Testing a nanobody against ribosomal protein uL29, one substitution at a time

The target is uL29, a small protein of the large ribosomal subunit, here from Pseudomonadota. The binder is a nanobody, a single antibody domain that reaches its target mainly through three loops, CDR1 to CDR3. Every structure and every outcome below comes from computer modelling, with a model's own score standing in for binding; nothing was measured in a laboratory.

Target sequence: MKASELRVKNKEELEKELRELLKARISLSMQMATQQSTNTSEIKKVRRDIARVRTVIKEKESIE
Starting nanobody: QVQLVESGGGLVQPGGSLRLSCAASRSVSSFTQVGWYRQAPGKERESVASHLRGGRTVYADSVKGRFTISRDNAKNTVYLQMNSLKPEDTAVYYCTTDSRNEKRSSWGQGTQVTVSS

Predicted complex (target, then binder):
Amino acid sequence: MKASELRVKNKEELEKELRELLKARISLSMQMATQQSTNTSEIKKVRRDIARVRTVIKEKESIE
Amino acid sequence: QVQLVESGGGLVQPGGSLRLSCAASRSVSSFTQVGWYRQAPGKERESVASHLRGGRTVYADSVKGRFTISRDNAKNTVYLQMNSLKPEDTAVYYCTTDSRNEKRSSWGQGTQVTVSS
């Protein structure tokens, strides 16, 4: 998920994306804790995507 | 609450052009972002173009080079110039704005764009 793709989204959609990513992180963390999944690259991608979305949200709030 | 009214939609042939307008009930300088979304039948709404602070514009990959977003601050109006239209651009187009003082985005009622022979 590129920053440019996030910047075209409005506040409402960015917050929806963030909620979905946070749900995905919880789900992946539970799968890893119960040894149902060993794919650490997915949780790393989700963590990076969360950080990107939060950065774009903060960037837009500082426009004033 | 901001009110947004879109206009300029219609029926156009492939390869044609349309210019959408979005009149805002409040000064566009109070918005952190203005933009356009579209929703085709049976699909989720998707962002098309955004005009950010300082005049920066960003576009979805599917419309880059064909669509241009602009604004006229004196008229509190946002425009979407759509060139080289394709049948895949058929959708209801919505104007949307964000402001610092509001938690939710504001949306217009939409204007239909149909690209067909």

Residues are numbered straight along each chain, not by an antibody scheme. In the starting model, the nanobody sits against one stretch of the target from E5 to E13 and another from K60 to E64. Its CDR3 lies along target N10, K11 and E12: D98 and S105 reach them with their side chains, while S99 and E102 hydrogen-bond to K11 through their backbones. Framework residues Y37 and W107 add contacts around N10. CDR2 covers target R7 and V8 with S50, R56 and V58, and R53 rests on I63. From CDR1, Q33 hydrogen-bonds to K60 and to the backbone of K9. This design is the first reference, and each candidate is compared with the best design so far.

The first candidate carries the substitution R53S, in CDR2. It is level with the reference by the score. R53 lies against target I63, and the much smaller S53 still does. The arginine's length and charge are probably not needed for that contact. The reference stays as it was.

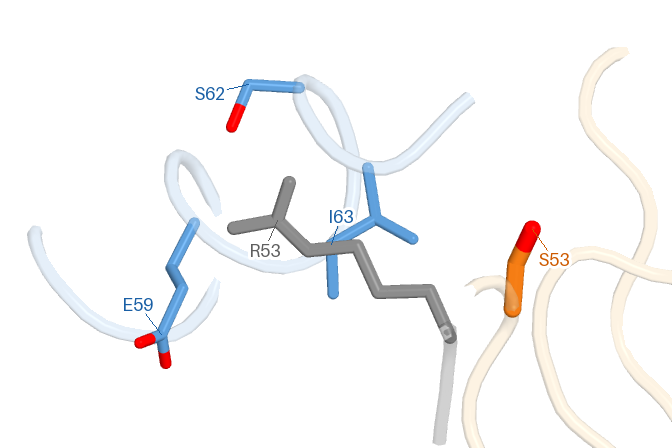
R53S in close-up, with the old side chain in gray, the new one in orange and target residues E59, S62 and I63 in blue. Here and below, any dashes link polar atoms that lie close in one sampled model; some don't hold up in repeat predictions, and the text doesn't count them.

The second candidate is S105P, in CDR3. It is far inferior by the score. S105 hydrogen-bonds to target N10 and to the backbone of E12, and the model finds no placement for the proline version that it trusts. Proline's side chain cannot hydrogen-bond, which may be part of the reason.

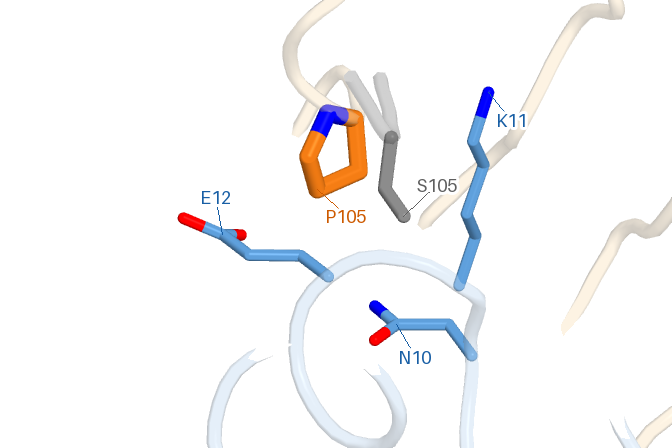
S105P in close-up, with target residues N10, K11 and E12.

Next comes D98E, also in CDR3. The calculation strongly disfavors it. D98 touches target N10 and K11, and its side chain hydrogen-bonds to the K11 backbone. Glutamate keeps the negative charge but is longer, so the likely problem is size. No reliable pose emerges to show where E98 would go.

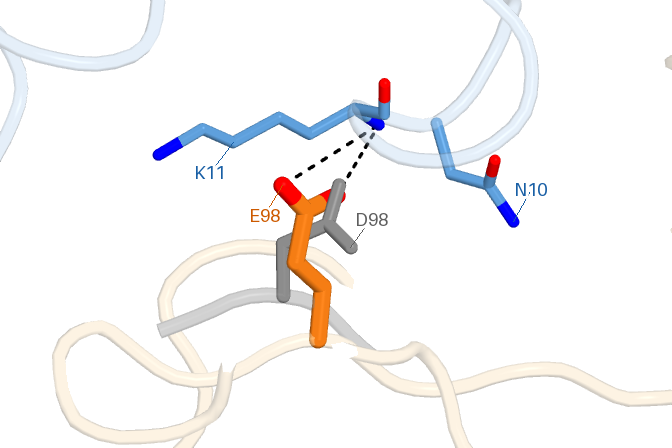
D98E in close-up, with target residues N10 and K11.

The same position is then changed to alanine, D98A. This candidate is also far inferior by the score, again without a dependable pose. Alanine is small enough but has no polar group, so it cannot replace the aspartate's hydrogen bond to K11.

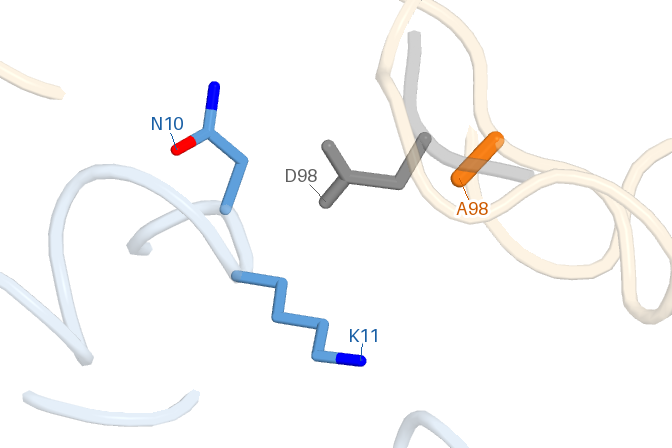
D98A in close-up, with target residues N10 and K11.

E102D shortens an acidic side chain in CDR3. By the score, it and the reference are on a par. Residue 102 meets target K11 through its backbone, and that hydrogen bond is present before and after. The side chain makes no listed contact, which probably explains why trimming it matters so little.

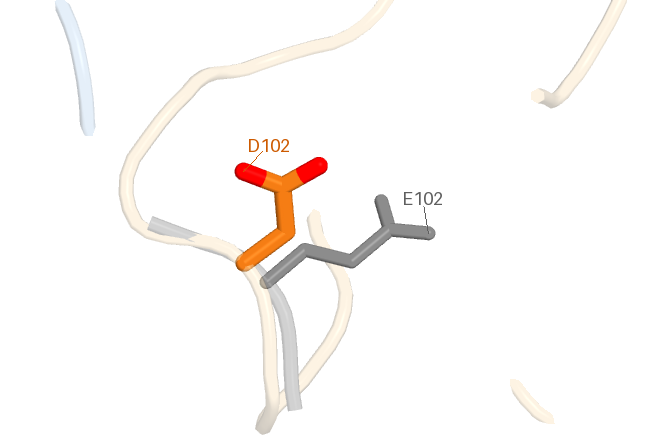
E102D in close-up; no target residue is close enough to be drawn.

S50W places a large aromatic side chain in CDR2. It is strongly disfavored by the calculation. S50 rests against target V8, a greasy residue that might seem to welcome tryptophan. The model cannot place this version with confidence, and the sheer bulk of the ring system is a plausible reason.

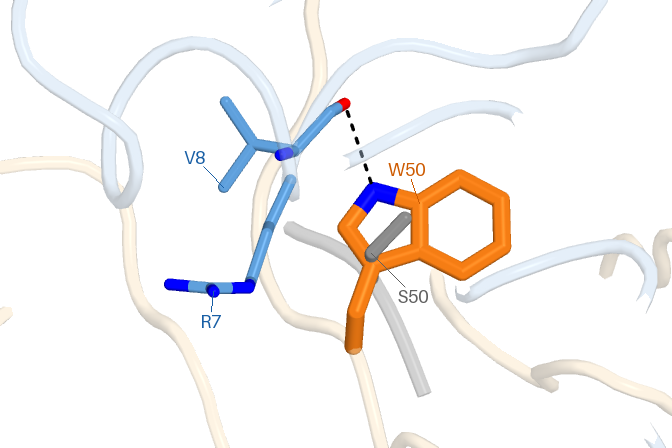
S50W in close-up, with target residues R7 and V8.

S105W returns to CDR3 with the same large residue. It is far inferior by the score. The serine's hydrogen bonds to N10 and E12 come from a small side chain close to the target, and tryptophan is probably too big for that space. The prediction offers no trustworthy new contacts.

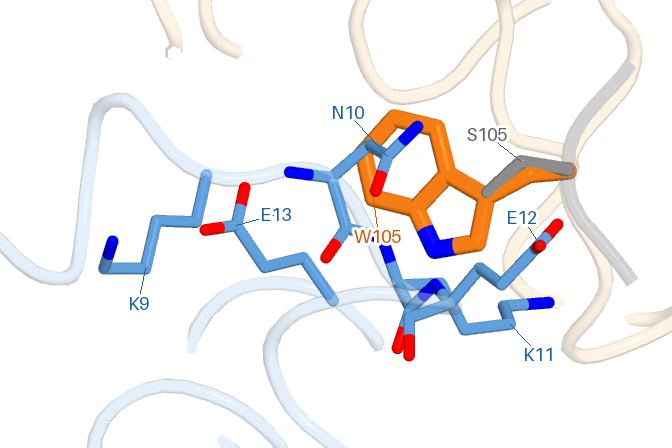
S105W laid onto the earlier design's pose, with target residues K9, N10, K11, E12 and E13.

S50M tries a slimmer hydrophobic residue in CDR2. It is superior to the reference by the score. Where S50 touches only V8, M50 reaches both V8 and N10 on the target. Methionine is greasy like V8 but less bulky than tryptophan, which may be why it suits this spot. S50M is carried forward, and the design containing it is the new reference.

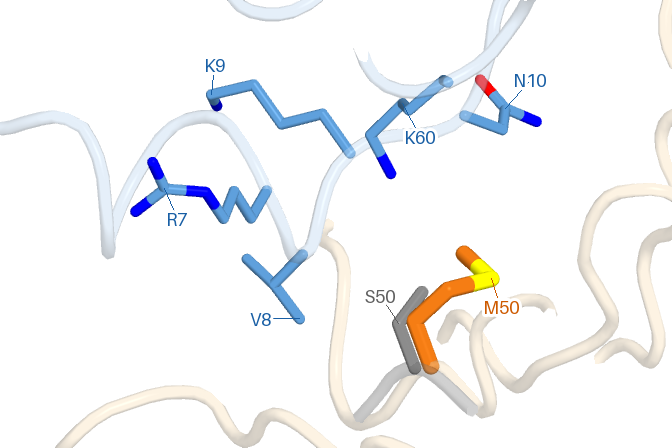
S50M in close-up, with target residues R7, V8, K9, N10 and K60.

S105L now puts a hydrophobic side chain in CDR3. The calculation disfavors it by a wide margin. In the reference, S105 still hydrogen-bonds to N10 and to the E12 backbone. Leucine is larger and cannot form hydrogen bonds with its side chain, so both size and polarity may count against it. The pose is unreliable.

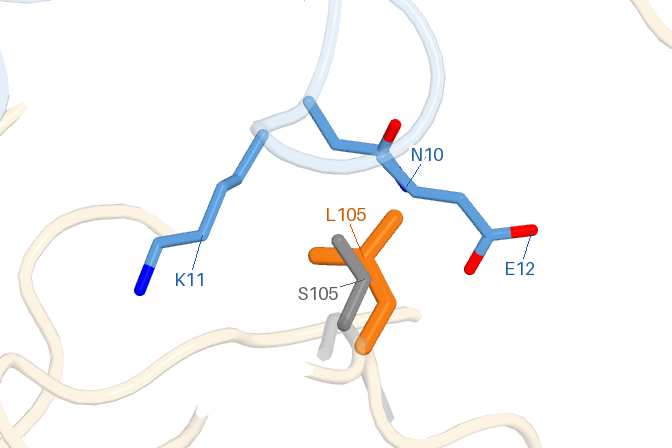
S105L laid onto the earlier design's pose, with target residues N10, K11 and E12.

Q33D changes CDR1. It is far inferior by the score. Q33 touches target K60, hydrogen-bonds to it, and also hydrogen-bonds to the backbone of K9. A negative charge might be expected to please K60, but aspartate is shorter than glutamine and may not serve both partners. With no credible pose, that remains a guess.

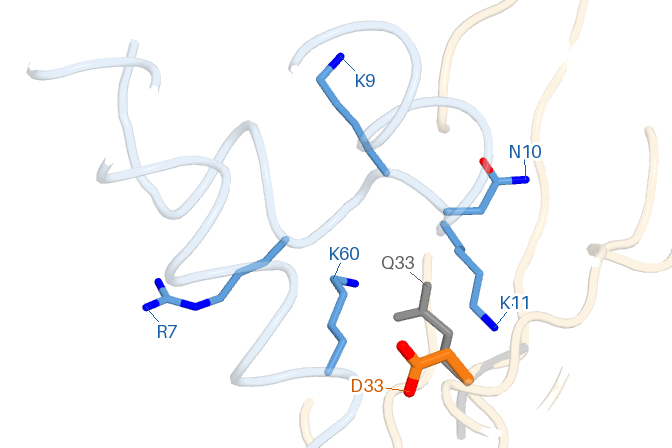
Q33D laid onto the earlier design's pose, with target residues R7, K9, N10, K11 and K60.

D98R reverses the charge at position 98. It is strongly disfavored by the calculation. In the reference, D98 contacts K11 and hydrogen-bonds to its backbone. Arginine is much larger and brings a positive charge next to a lysine, a poor match on both counts. The model does not settle on a position for it.

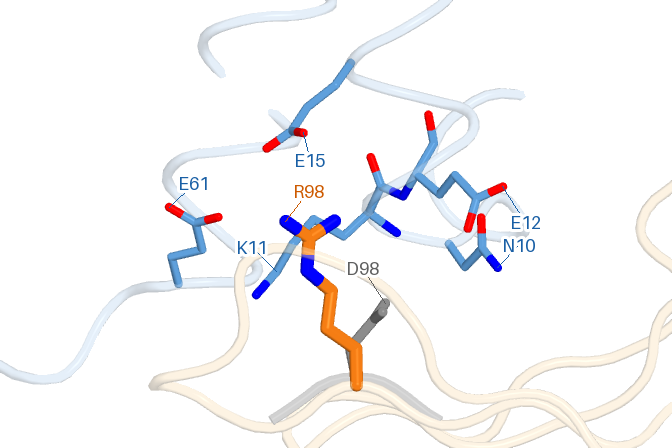
D98R laid onto the earlier design's pose, with target residues N10, K11, E12, E15 and E61.

D98P follows at the same position. By the score it is far inferior as well. Proline, like alanine, has no side-chain group to hydrogen-bond with the K11 backbone, and once more the predicted placement cannot be trusted.

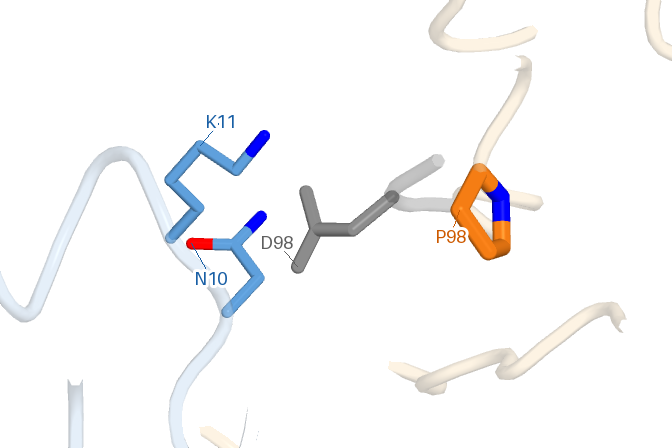
D98P laid onto the earlier design's pose, with target residues N10 and K11.

R100M removes a positive charge from CDR3. It scores level with the reference. The starting model paired R100 with target E64 in a salt bridge, but in the current reference the arginine only grazes I63. M100 makes an equally faint contact with E61, so there is probably little to lose here. The arginine stays.

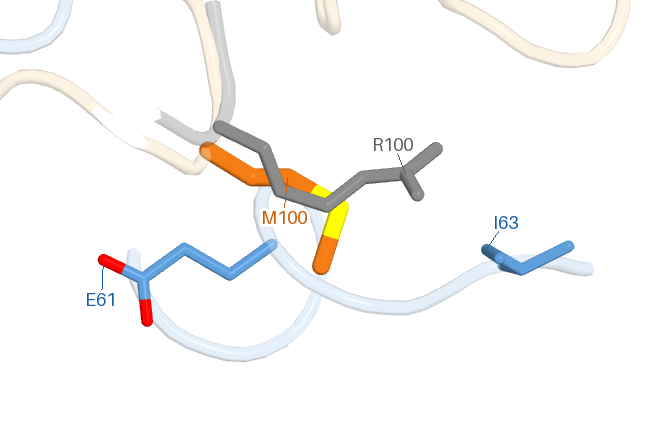
R100M in close-up, with target residues E61 and I63.

S105E offers a polar but larger side chain in CDR3. It is far inferior by the score. Glutamate can hydrogen-bond, so polarity alone does not rescue this position; its extra length, and a negative charge near target E12, are the likelier obstacles. No firm pose is available to check this.

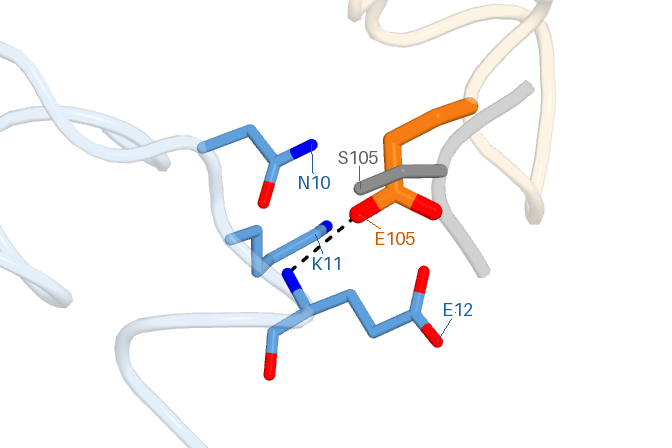
S105E in close-up, with target residues N10, K11 and E12.

S105R tests the opposite charge. The calculation strongly disfavors this one too. Arginine might be expected to suit E12 and E13, yet the model gives it no secure placement. Its size is the simplest explanation, since it would have to replace a much smaller serine.

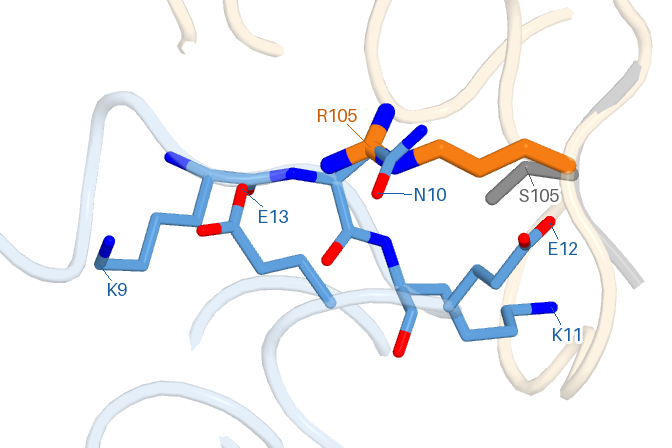
S105R laid onto the earlier design's pose, with target residues K9, N10, K11, E12 and E13.

L52E swaps a hydrophobic residue for an acidic one in CDR2. It is superior by the score. L52 makes only marginal contact with target R7 and K60, whereas E52 forms a salt bridge with K60 and touches I63. It also lies near the like-charged E59, but the nanobody's R56 now forms a salt bridge with E59. Opposite charges meeting at K60 probably help. L52E joins S50M in the new reference.

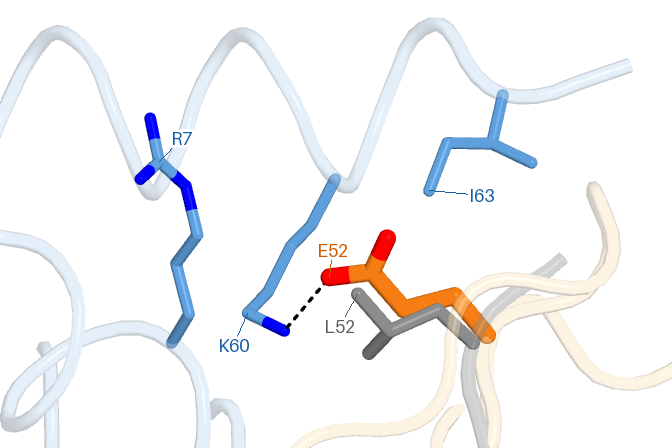
L52E in close-up, with target residues R7, K60 and I63.

V58Y enlarges another CDR2 side chain. The calculation favors it over the reference. Both V58 and Y58 lie against target R7 and V8, and the larger aromatic ring may cover them better. Elsewhere, T32 in CDR1 gains contact with I63, while R56 loses its contacts with R7 and E59. The contacts therefore point both ways and do not fully explain the gain. V58Y is kept, making a new reference.

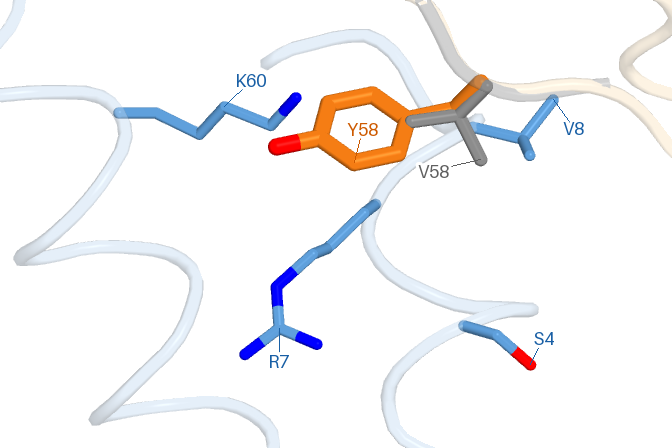
V58Y in close-up, with target residues S4, R7, V8 and K60.

K103D reverses a charge in CDR3. It is far inferior by the score. K103 has only slight contact with target K11, and an aspartate beside a lysine would look like an improvement on charge alone. The contacts do not explain this result, and there is no reliable pose to help.

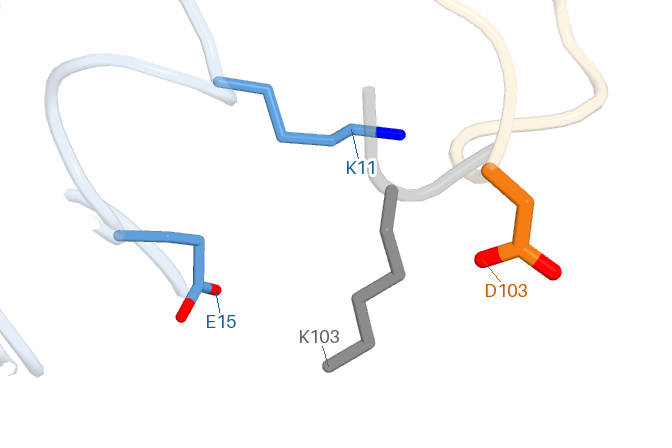
K103D laid onto the earlier design's pose, with target residues K11 and E15.

The best design is therefore the starting nanobody with S50M/L52E/V58Y, and it is superior to the start by a large margin in the score. Its predicted interface is confident. The CDR3 contacts with N10, K11 and E12 remain, M50 and Y58 cover V8, and E52 pairs with K60. Two unchanged arginines have also found new partners: R53 hydrogen-bonds to the backbone of E64, and R100 to the backbones of E61 and I63.

Final nanobody: QVQLVESGGGLVQPGGSLRLSCAASRSVSSFTQVGWYRQAPGKERESVAMHERGGRTYYADSVKGRFTISRDNAKNTVYLQMNSLKPEDTAVYYCTTDSRNEKRSSWGQGTQVTVSS

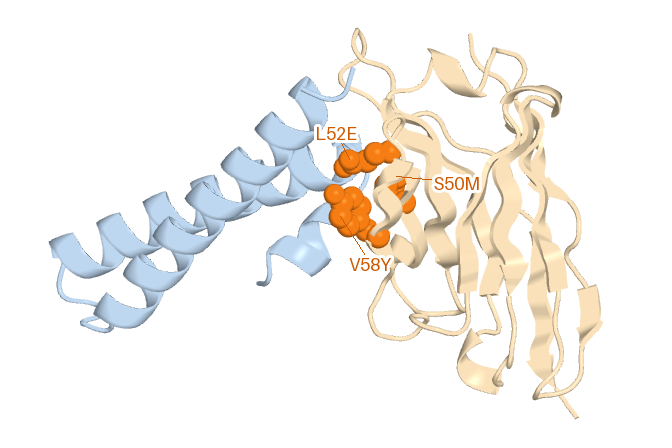
The whole final complex, with the target in pale blue, the binder in pale orange and the changed side chains as orange spheres.

What does this target want from a binder? Along N10, K11 and E12, the predictions favor short, polar CDR3 side chains. Position 105 keeps its serine against proline, tryptophan, leucine, glutamate and arginine, so neither greasy bulk nor a long charged chain is advisable. Position 98 keeps its aspartate against glutamate, alanine, arginine and proline, which suggests that both its short length and its polar group matter. Q33 is best left alone, though only aspartate was tried there, and aspartate at 103 should be avoided even though the reason is unclear.

Around V8, the predictions favor a hydrophobic side chain of moderate size at position 50, methionine rather than tryptophan, and a tyrosine at 58. Near K60, they favor an acid at position 52. Positions 53, 100 and 102 tolerated the one change each received, but R53 and R100 were tested before the final contacts formed, so that freedom may not carry over. Y37, T96, S99 and W107 also touch N10 or its neighbors and were never varied; keeping them is the cautious choice, not a tested one.